Student: The target is an FHA domain-containing protein from a Candidatus Bathyarchaeota archaeon.

Target sequence: MNWKCPSCGHDNAENIGVCEACGLTKPETVEAAPVQLPVAKLIGIDGIVAGLEFLIASSKVVVGRPVPGVEPDIKINDPYVSRKHAQILFENGKFYIEDLGSTNGTFINDKLITERVELKDGDIIKLGLAMLKFSLQ

Starting binder: SELEKEILKAAKSKKLARKIIKLYRKIRKKLRNEKRKLRILKSLLQMQVHRLRKKSEKEKEKFQKKMIKAMKKVEKTGSVKALDEMLKALD

The two are predicted to dock like this:
């Protein structure tokens, strides 16, 4: 893709490695690919998710109950789970979870979360009656 | 317990909150050998407390009375379904 020089504003073709107008070397990665994710998953331990595993495959995944027109990245078909219940974020080398205004709340290790919290290996996430373990490989 | 602290913190009426806590303790004693039911009971109450926190001050006391009514049914029947039904009716 073409790139705009951050120094002078010139539009340069993708194959140009040095800005034609001012000589600035093309900045390497912009916000292109996320930092390579550590292998992380949610392991279902109780409720409708028991025995299921969900890979956290991007730096932002929405967890929720699937309905027509709303397809969360991680799908939990539990009647107490909101359509957009919570999200898991990877930022600055760490995983976080935050509630997205769910009807019934998000609980980490039996404690209701009211703000974004860091997920640690082995943390127990409860959404509705579904219980999942956060696992870092 | 953390759940009991959260019940008091979320409540408008401390009198009703203490009644909820007493009922919770009675139900736990009755169901002491039913580990799955106890886990479900705790989860349903956690969700109820979350909903209570989000209620306007005007609506909180009415909600606490509904919680007590549902919990009395659980105490009588030994079944957590009364709490489950109450959540569905509110959702």
């Amino acid at each position: 893709m073409n790139w705009k020089c951050p120094s002078c504003g010139h539009d340069n073709a993708e194959n140009i490695g040095v800005c034609e107008a001012c000589g600035l070397t093309k900045p390497e990665t912009v916000e292109a690919a996320p930092v390579q994710l550590p292998v992380a998953k949610l392991i279902g331990i109780d409720g409708i998710v028991a025995g299921l595993e969900f890979l956290i495959a991007s730096s932002k995944v929405v967890v929720g109950r699937p309905v027509p027109g709303v397809e969360p990245d991680i799908k939990i078909n539990d009647p107490y789970v909101s359509r957009k219940h919570a999200q898991i974020l990877f930022e600055n080398g760490k995983f976080y979870i935050e509630d997205l205004g769910s009807t019934n709340g998000t609980f980490i290790n039996d404690k209701l979360i009211t703000e974004r919290v860091e997920l640690k290996d082995g943390d127990i996430i409860k959404l509705g009656l579904a219980m999942l373990k956060f696992s870092l490989q | 317990s953390e759940l009991e602290k959260e019940i008091l913190k979320a409540a408008k009426s401390k009198k009703l909150a203490r009644k909820i806590i007493k009922l919770y303790r009675k139900i736990r004693k009755k169901l002491r050998n039913e580990k799955r039911k106890l886990r479900i009971l705790k989860s349903l109450l956690q969700m109820q407390v979350h909903r209570l926190r989000k209620k306007s001050e005007k609506e909180k006391e009415k909600f606490q009375k509904k919680m007590i009514k549902a919990m009395k049914k659980v105490e009588k029947t030994g079944s957590v379904k009364a709490l489950d039904e109450m959540l569905k009716a509110l959702d």

Tutor: Every structure and outcome here comes from computation, with no affinity measured.

Student: The first candidate has tyrosine in place of the binder's His50 and proline in place of Ser56. His50 hydrogen-bonds to the target's Ser102 and Gly105 backbone and touches Asn104, Gly105 and Leu112. Ser56 has no steady contact. What happens?

Tutor: The pair is predicted to stabilize the complex, making this the incumbent, our best design so far. Tyr50 gives up those hydrogen bonds but covers the target's Thr103, Asn104, Gly105 and Leu112. Its broader ring may suit this loop, though the proline, which makes no contact, could also contribute.

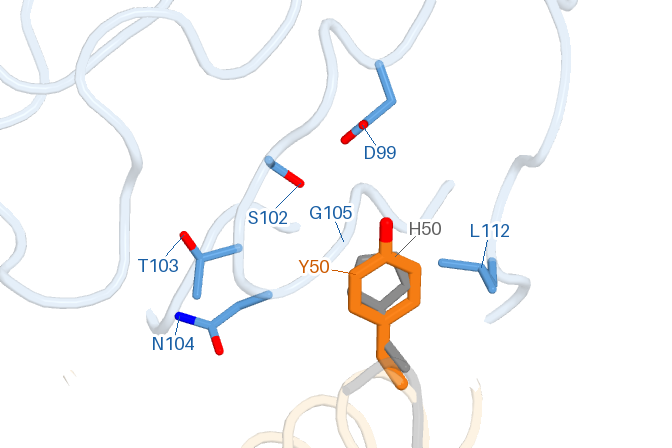
Tyrosine in place of His50 near the target's Thr103, Asn104, Gly105 and Leu112, with the old side chain gray, the new orange and target residues blue. Throughout, dashed lines are the polar contacts of just the one model drawn; the description keeps to bonds found in a majority of the models.

Student: What about histidine in place of Lys42, which salt-bridges to the target's Asp110, and tyrosine in place of Leu44, which rests on its Leu129?

Tutor: They are predicted to destabilize the complex, so neither is kept. His42 touches Asp110 without a salt bridge, and Tyr44 finds no steady partner. Histidine, being mostly neutral, probably replaces lysine poorly here.

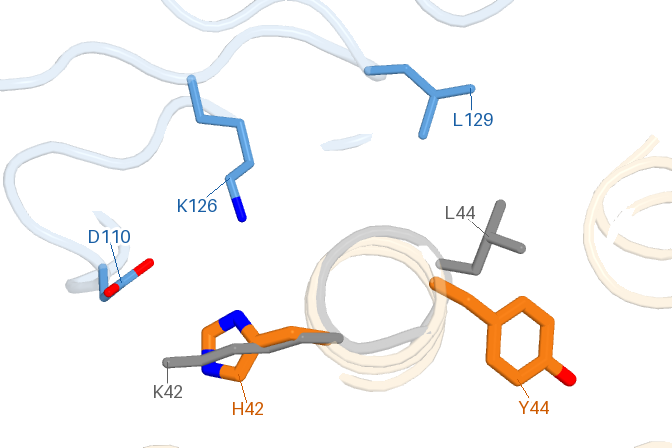
Histidine in place of Lys42 and tyrosine in place of Leu44, with the target's Asp110 and Leu129.

Student: Take tyrosine in place of Leu44 again, now with glutamate in place of Tyr24 and serine in place of Ala89, neither of which contacts the target.

Tutor: This combination is predicted to stabilize the complex and becomes the incumbent. Tyr44 now reaches the target's Tyr80 as well as Leu129, plausibly extending the hydrophobic contact, while the other two remain unengaged. That casts suspicion on His42 in the previous candidate, without isolating it.

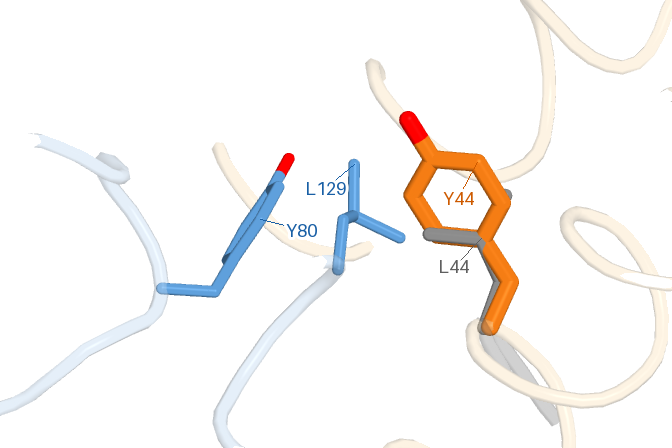
Tyrosine in place of Leu44, with the target's Tyr80 and Leu129.

Student: And lysine in place of Arg39, with histidine in place of Arg51? Arg39 salt-bridges to the target's Asp46; Arg51 touches its Thr103 and hydrogen-bonds to Asn104.

Tutor: The prediction is a less stable complex. Both new residues keep those partners, and His51 adds a bond to Thr103's backbone. The cost may lie elsewhere: the binder's Gln46 loses its bond to the target's Asp110 backbone, and Met47 leaves the target's Leu129.

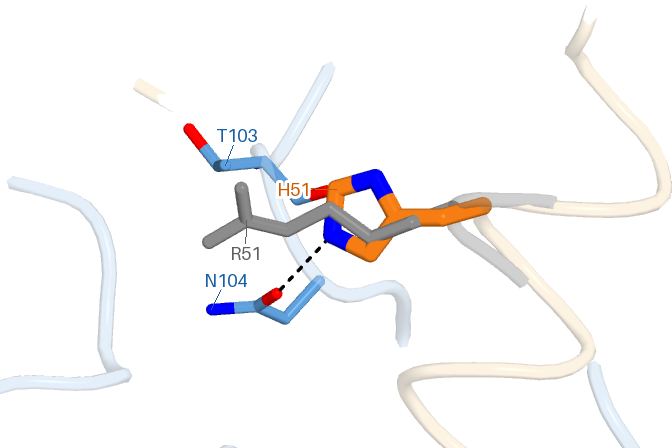
Histidine in place of Arg51, with the target's Thr103 and Asn104.

Student: Suppose we put tyrosine in place of Lys42, the partner of the target's Asp110, and tryptophan in place of Tyr44, which lies against its Tyr80 and Leu129?

Tutor: That is predicted to destabilize the complex greatly. Tyr42 only grazes Asp110, Trp44 keeps just Tyr80, and several hydrogen bonds elsewhere vanish. Losing the charge at 42 is again a plausible cause, alongside the bulkier ring at 44.

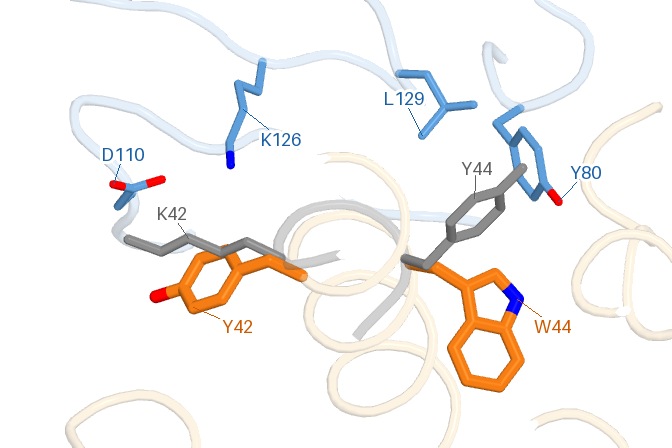
Tyrosine in place of Lys42 and tryptophan in place of Tyr44, with the target's Tyr80, Asp110 and Leu129.

Student: How about methionine in place of Arg53, which brushes the target's Leu112 and Thr114, and leucine in place of Lys88, which leans on its Tyr80?

Tutor: Predicted stability falls. Met53 settles against Leu112, but Leu88 loses Tyr80, as does a backbone hydrogen bond from the binder's Asp84. Those losses may outweigh the gains, which include a bond from Tyr44 to Tyr80.

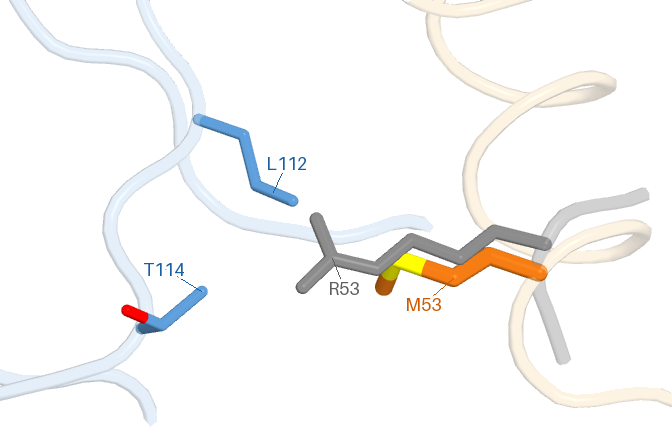
Methionine in place of Arg53, with the target's Leu112 and Thr114.

Student: Next come aspartate in place of Glu2, leucine in place of Gln46 and tyrosine in place of Asp84. On the target, Glu2 skims Asp110 and Lys111, Gln46 touches Phe107 and hydrogen-bonds to Asp110 and Lys126, and Asp84 hydrogen-bonds to Tyr80.

Tutor: Together they are predicted to destabilize the complex sharply. Leu46 keeps Phe107, but its side chain cannot hydrogen-bond, a likely cost. Asp2 touches nothing steadily. Tyr84 lies on Tyr80 and Leu129, perhaps displacing the binder's Tyr44, which loses both.

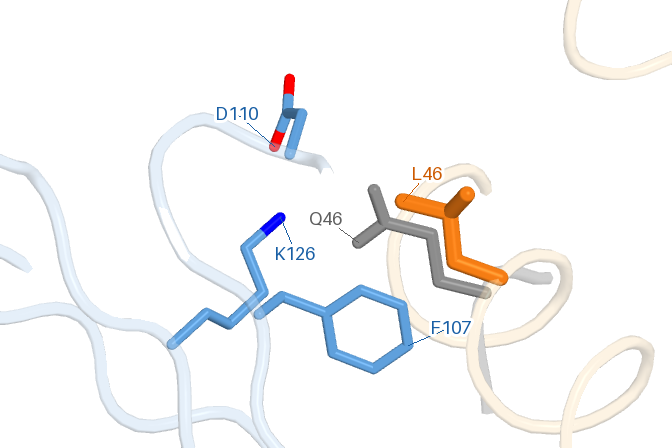
Leucine in place of Gln46, with the target's Phe107, Asp110 and Lys126.

Student: Consider asparagine in place of Ser43, lysine in place of Arg51 and glutamate in place of Lys54. The old residues hydrogen-bond to the target's Lys126, hydrogen-bond to its Asn104 and graze its Ser102, respectively.

Tutor: A large destabilization is predicted, with no reliable placement of the binder. Position 43 may need a small residue, or 51 its arginine, but there are no contacts to settle that.

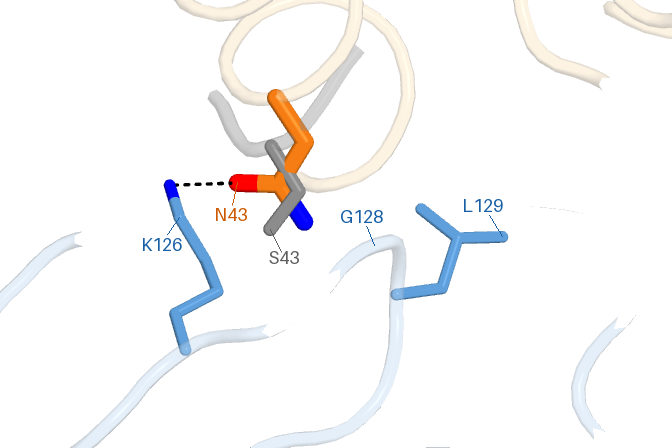
Asparagine in place of Ser43, with the target's Lys126, Gly128 and Leu129.

Student: What of arginine in place of Glu2, threonine in place of Arg39 and tyrosine in place of Gln46? That alters the light touch on the target's Lys111, the bridge to its Asp46 and the bonds to its Asp110 and Lys126.

Tutor: The complex is predicted to be far less stable, and its arrangement is uncertain. Threonine cannot form a salt bridge, and tyrosine is unlikely to reproduce glutamine's bonds; either could matter.

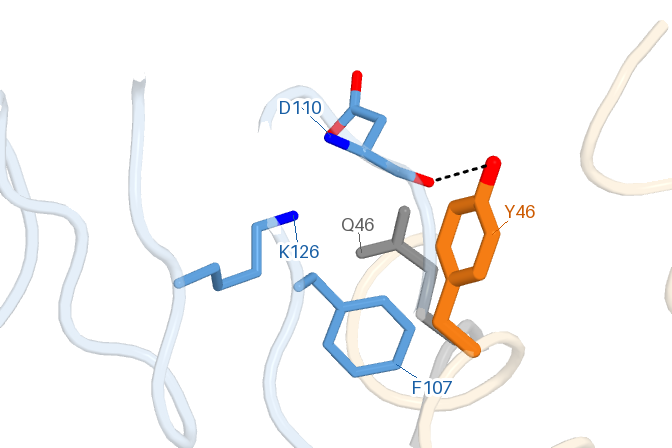
Tyrosine in place of Gln46, with the target's Phe107, Asp110 and Lys126.

Student: Now methionine in place of Tyr44, tyrosine in place of Met47 and tyrosine in place of Arg53. Tyr44 and Met47 share the target's Tyr80 and Leu129, Met47 also meets Asn104 and Gly128, and Arg53 brushes Leu112.

Tutor: These swaps are predicted to destabilize the complex severely, leaving no trustworthy binding geometry. Flexible methionine may fit at 47 where a rigid ring cannot, though that swap isn't isolated.

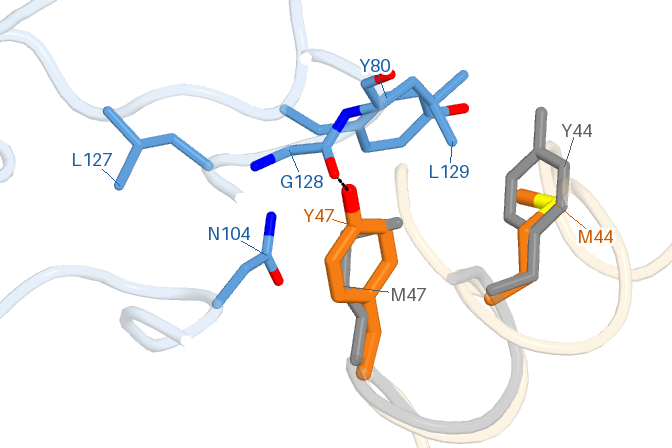
Methionine in place of Tyr44 and tyrosine in place of Met47, with the target's Tyr80, Asn104, Gly128 and Leu129.

Student: And serine in place of Glu2, arginine in place of Tyr44 and glutamine in place of Tyr50? Glu2 is peripheral, while the tyrosines cover the target's Tyr80 and Leu129, and its Thr103 to Gly105 and Leu112.

Tutor: Predicted stability drops steeply. Arg44 loses Tyr80, Gln50 loses Thr103, and Ser2 has no partner. Polar chains probably cover these surfaces less well than rings.

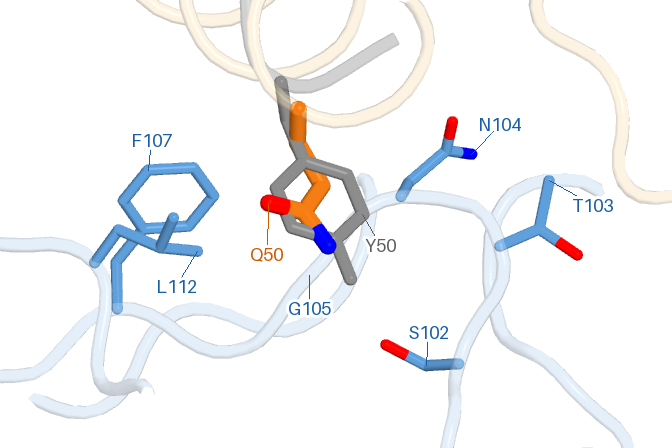
Glutamine in place of Tyr50, with the target's Thr103, Asn104, Gly105 and Leu112.

Student: What about methionine in place of Tyr50, on that same target loop, with tyrosine in place of Arg53, at the edge of the target's Leu112?

Tutor: They are predicted to destabilize the complex heavily. Met50 also misses Thr103, and Tyr53 makes no lasting contact. The binder shifts, taking Tyr44 and Met47 off the target's Tyr80, so Tyr50 may help set its orientation.

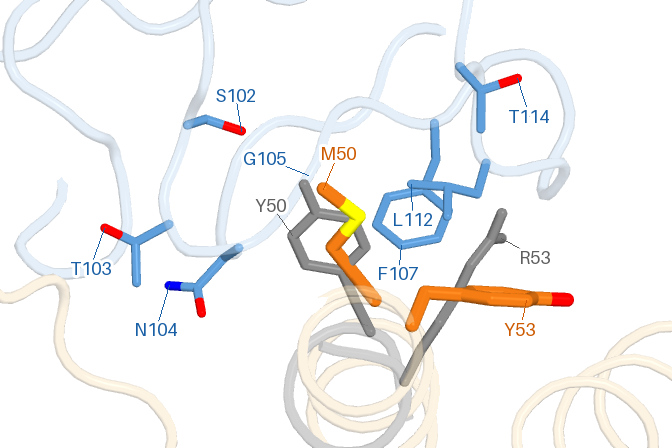
Methionine in place of Tyr50 and tyrosine in place of Arg53, with the target's Thr103, Leu112 and Thr114.

Student: Then arginine in place of Glu2, leucine in place of Tyr50 and histidine in place of Arg53? Tyr50 covers the target's loop, while the others only skim its Lys111 and Leu112.

Tutor: Here the predicted destabilization is large, and the binder has no dependable position. Hydrophobicity alone may be insufficient at 50, although the other swaps cloud that reading.

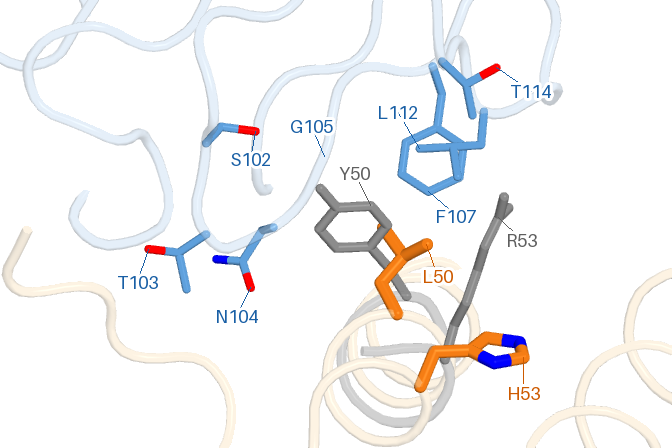
Leucine in place of Tyr50 and histidine in place of Arg53, with the target's Asn104, Leu112 and Thr114.

Student: How do histidine in place of Met47 and threonine in place of Tyr50 fare? Both old residues touch the target's Asn104, flanked by its Tyr80 and Leu112 respectively.

Tutor: They are predicted to destabilize the complex markedly, and no convincing arrangement emerges. Shorter, more polar side chains probably leave this central surface poorly covered.

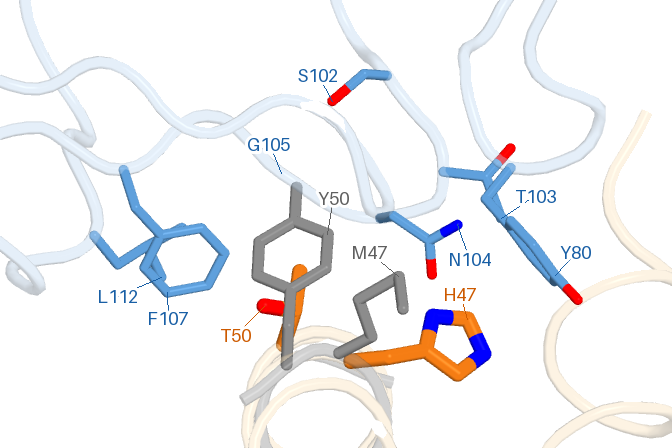
Histidine in place of Met47 and threonine in place of Tyr50, with the target's Tyr80, Asn104 and Leu112.

Student: Take lysine in place of Glu2, beside the target's Lys111, and valine in place of Tyr44, against its Tyr80 and Leu129.

Tutor: The modelled complex is less stable. Lys2 still grazes Lys111, but Val44 reaches neither partner, presumably being too short. The binder's Met47 and Asp84 also lose Tyr80.

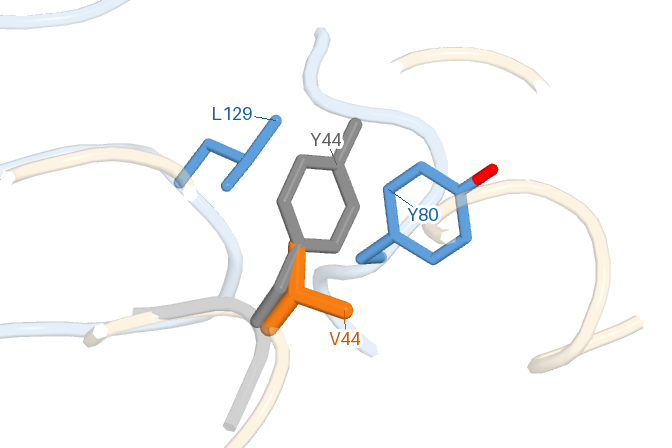
Valine in place of Tyr44, with the target's Tyr80 and Leu129.

Student: What about glutamine in place of Arg28, threonine in place of Ile40 and leucine in place of Gln48? Only Ile40 touches the target, faintly, at Leu129.

Tutor: The trio is predicted to stabilize the complex and becomes the incumbent. Thr40 still just brushes Leu129, and the other two stay unengaged, so their contacts don't explain it. The effect may be indirect: the binder's Glu2 and Arg53 now rest more firmly on the target's Lys111 and Leu112.

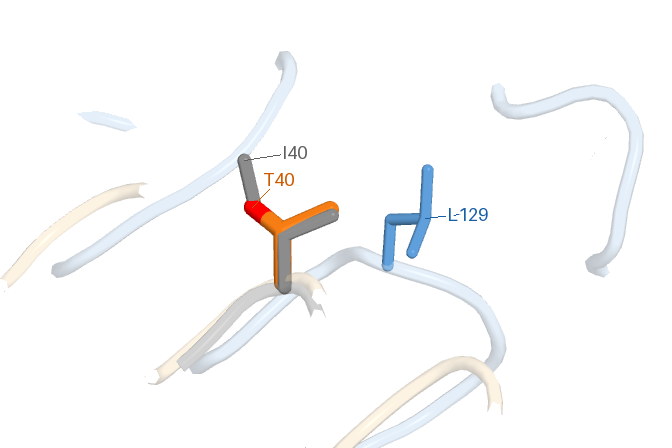
Threonine in place of Ile40, with the target's Leu129.

Student: Now lysine in place of Arg36, phenylalanine in place of Ser43 and phenylalanine in place of Arg51. On the target, Arg36 grazes Asp46, Ser43 skims Lys126, Gly128 and Leu129, and Arg51 touches Thr103 and hydrogen-bonds to Asn104.

Tutor: Strong destabilization is predicted, without a credible docking position. Phenylalanine may crowd position 43, and at 51 its ring cannot hydrogen-bond to Asn104.

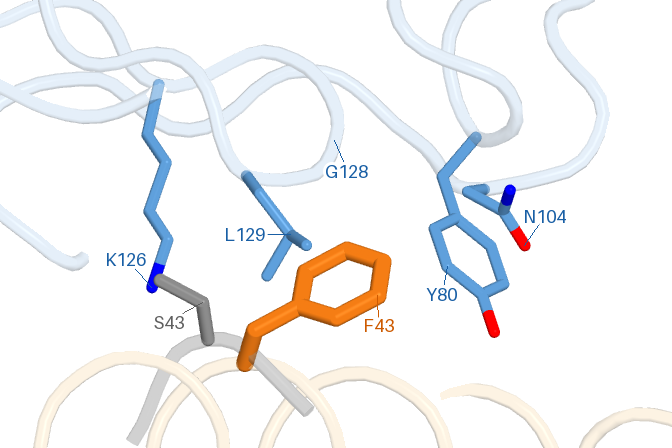
Phenylalanine in place of Ser43, with the target's Lys126, Gly128 and Leu129.

Student: And arginine in place of Lys29, phenylalanine in place of Leu31 and aspartate in place of Glu59, none of which contacts the target?

Tutor: Predicted stability is essentially unchanged, so the incumbent stays. The new residues make no contact either, as might be expected of mild swaps away from the interface.

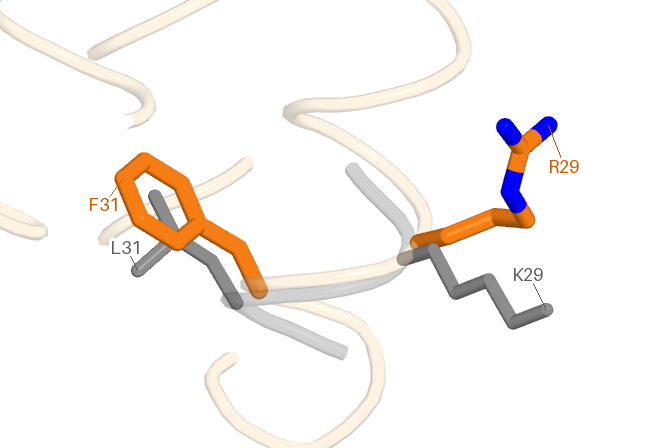
Arginine in place of Lys29 and phenylalanine in place of Leu31, with no target residue near enough to draw.

Student: Which design is best overall?

Tutor: The incumbent carrying Glu24, Gln28, Thr40, Tyr44, Leu48, Tyr50, Pro56 and Ser89. Its complex is predicted to be far more stable than the starting one, with a confidently modelled interface.

Final sequence: SELEKEILKAAKSKKLARKIIKLERKIQKKLRNEKRKLRTLKSYLQMLVYRLRKKPEKEKEKFQKKMIKAMKKVEKTGSVKALDEMLKSLD

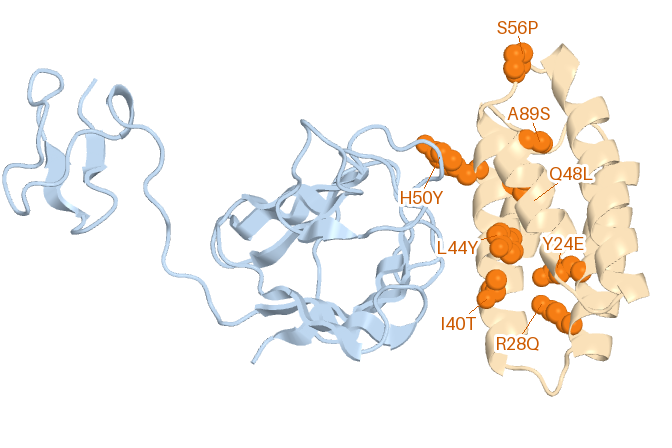
The final complex, with the target pale blue, the binder pale orange and side chains that differ from the start as orange spheres.

Student: So what does this target want from a binder?

Tutor: The predictions favor an interface built on the binder's third helix. Tyrosine at 50 covers the target's Thr103 to Gly105 and Leu112, while tyrosine at 44 and flexible methionine at 47 meet its Tyr80 and Leu129. Asp84, Leu87 and Lys88, on the binder's fifth helix, also engage Tyr80.

Around that core, they favor arginine at 39 and lysine at 42, opposite the target's Asp46 and Asp110; glutamine at 46, bonding to its Asp110 and Lys126; and arginine at 51, bonding to its Asn104.

They disfavor losing those charges or hydrogen bonds, enlarging the binder's Ser43, putting rings at 47, or replacing either interface tyrosine. Since the swaps always came in groups, each single-position preference remains an inference.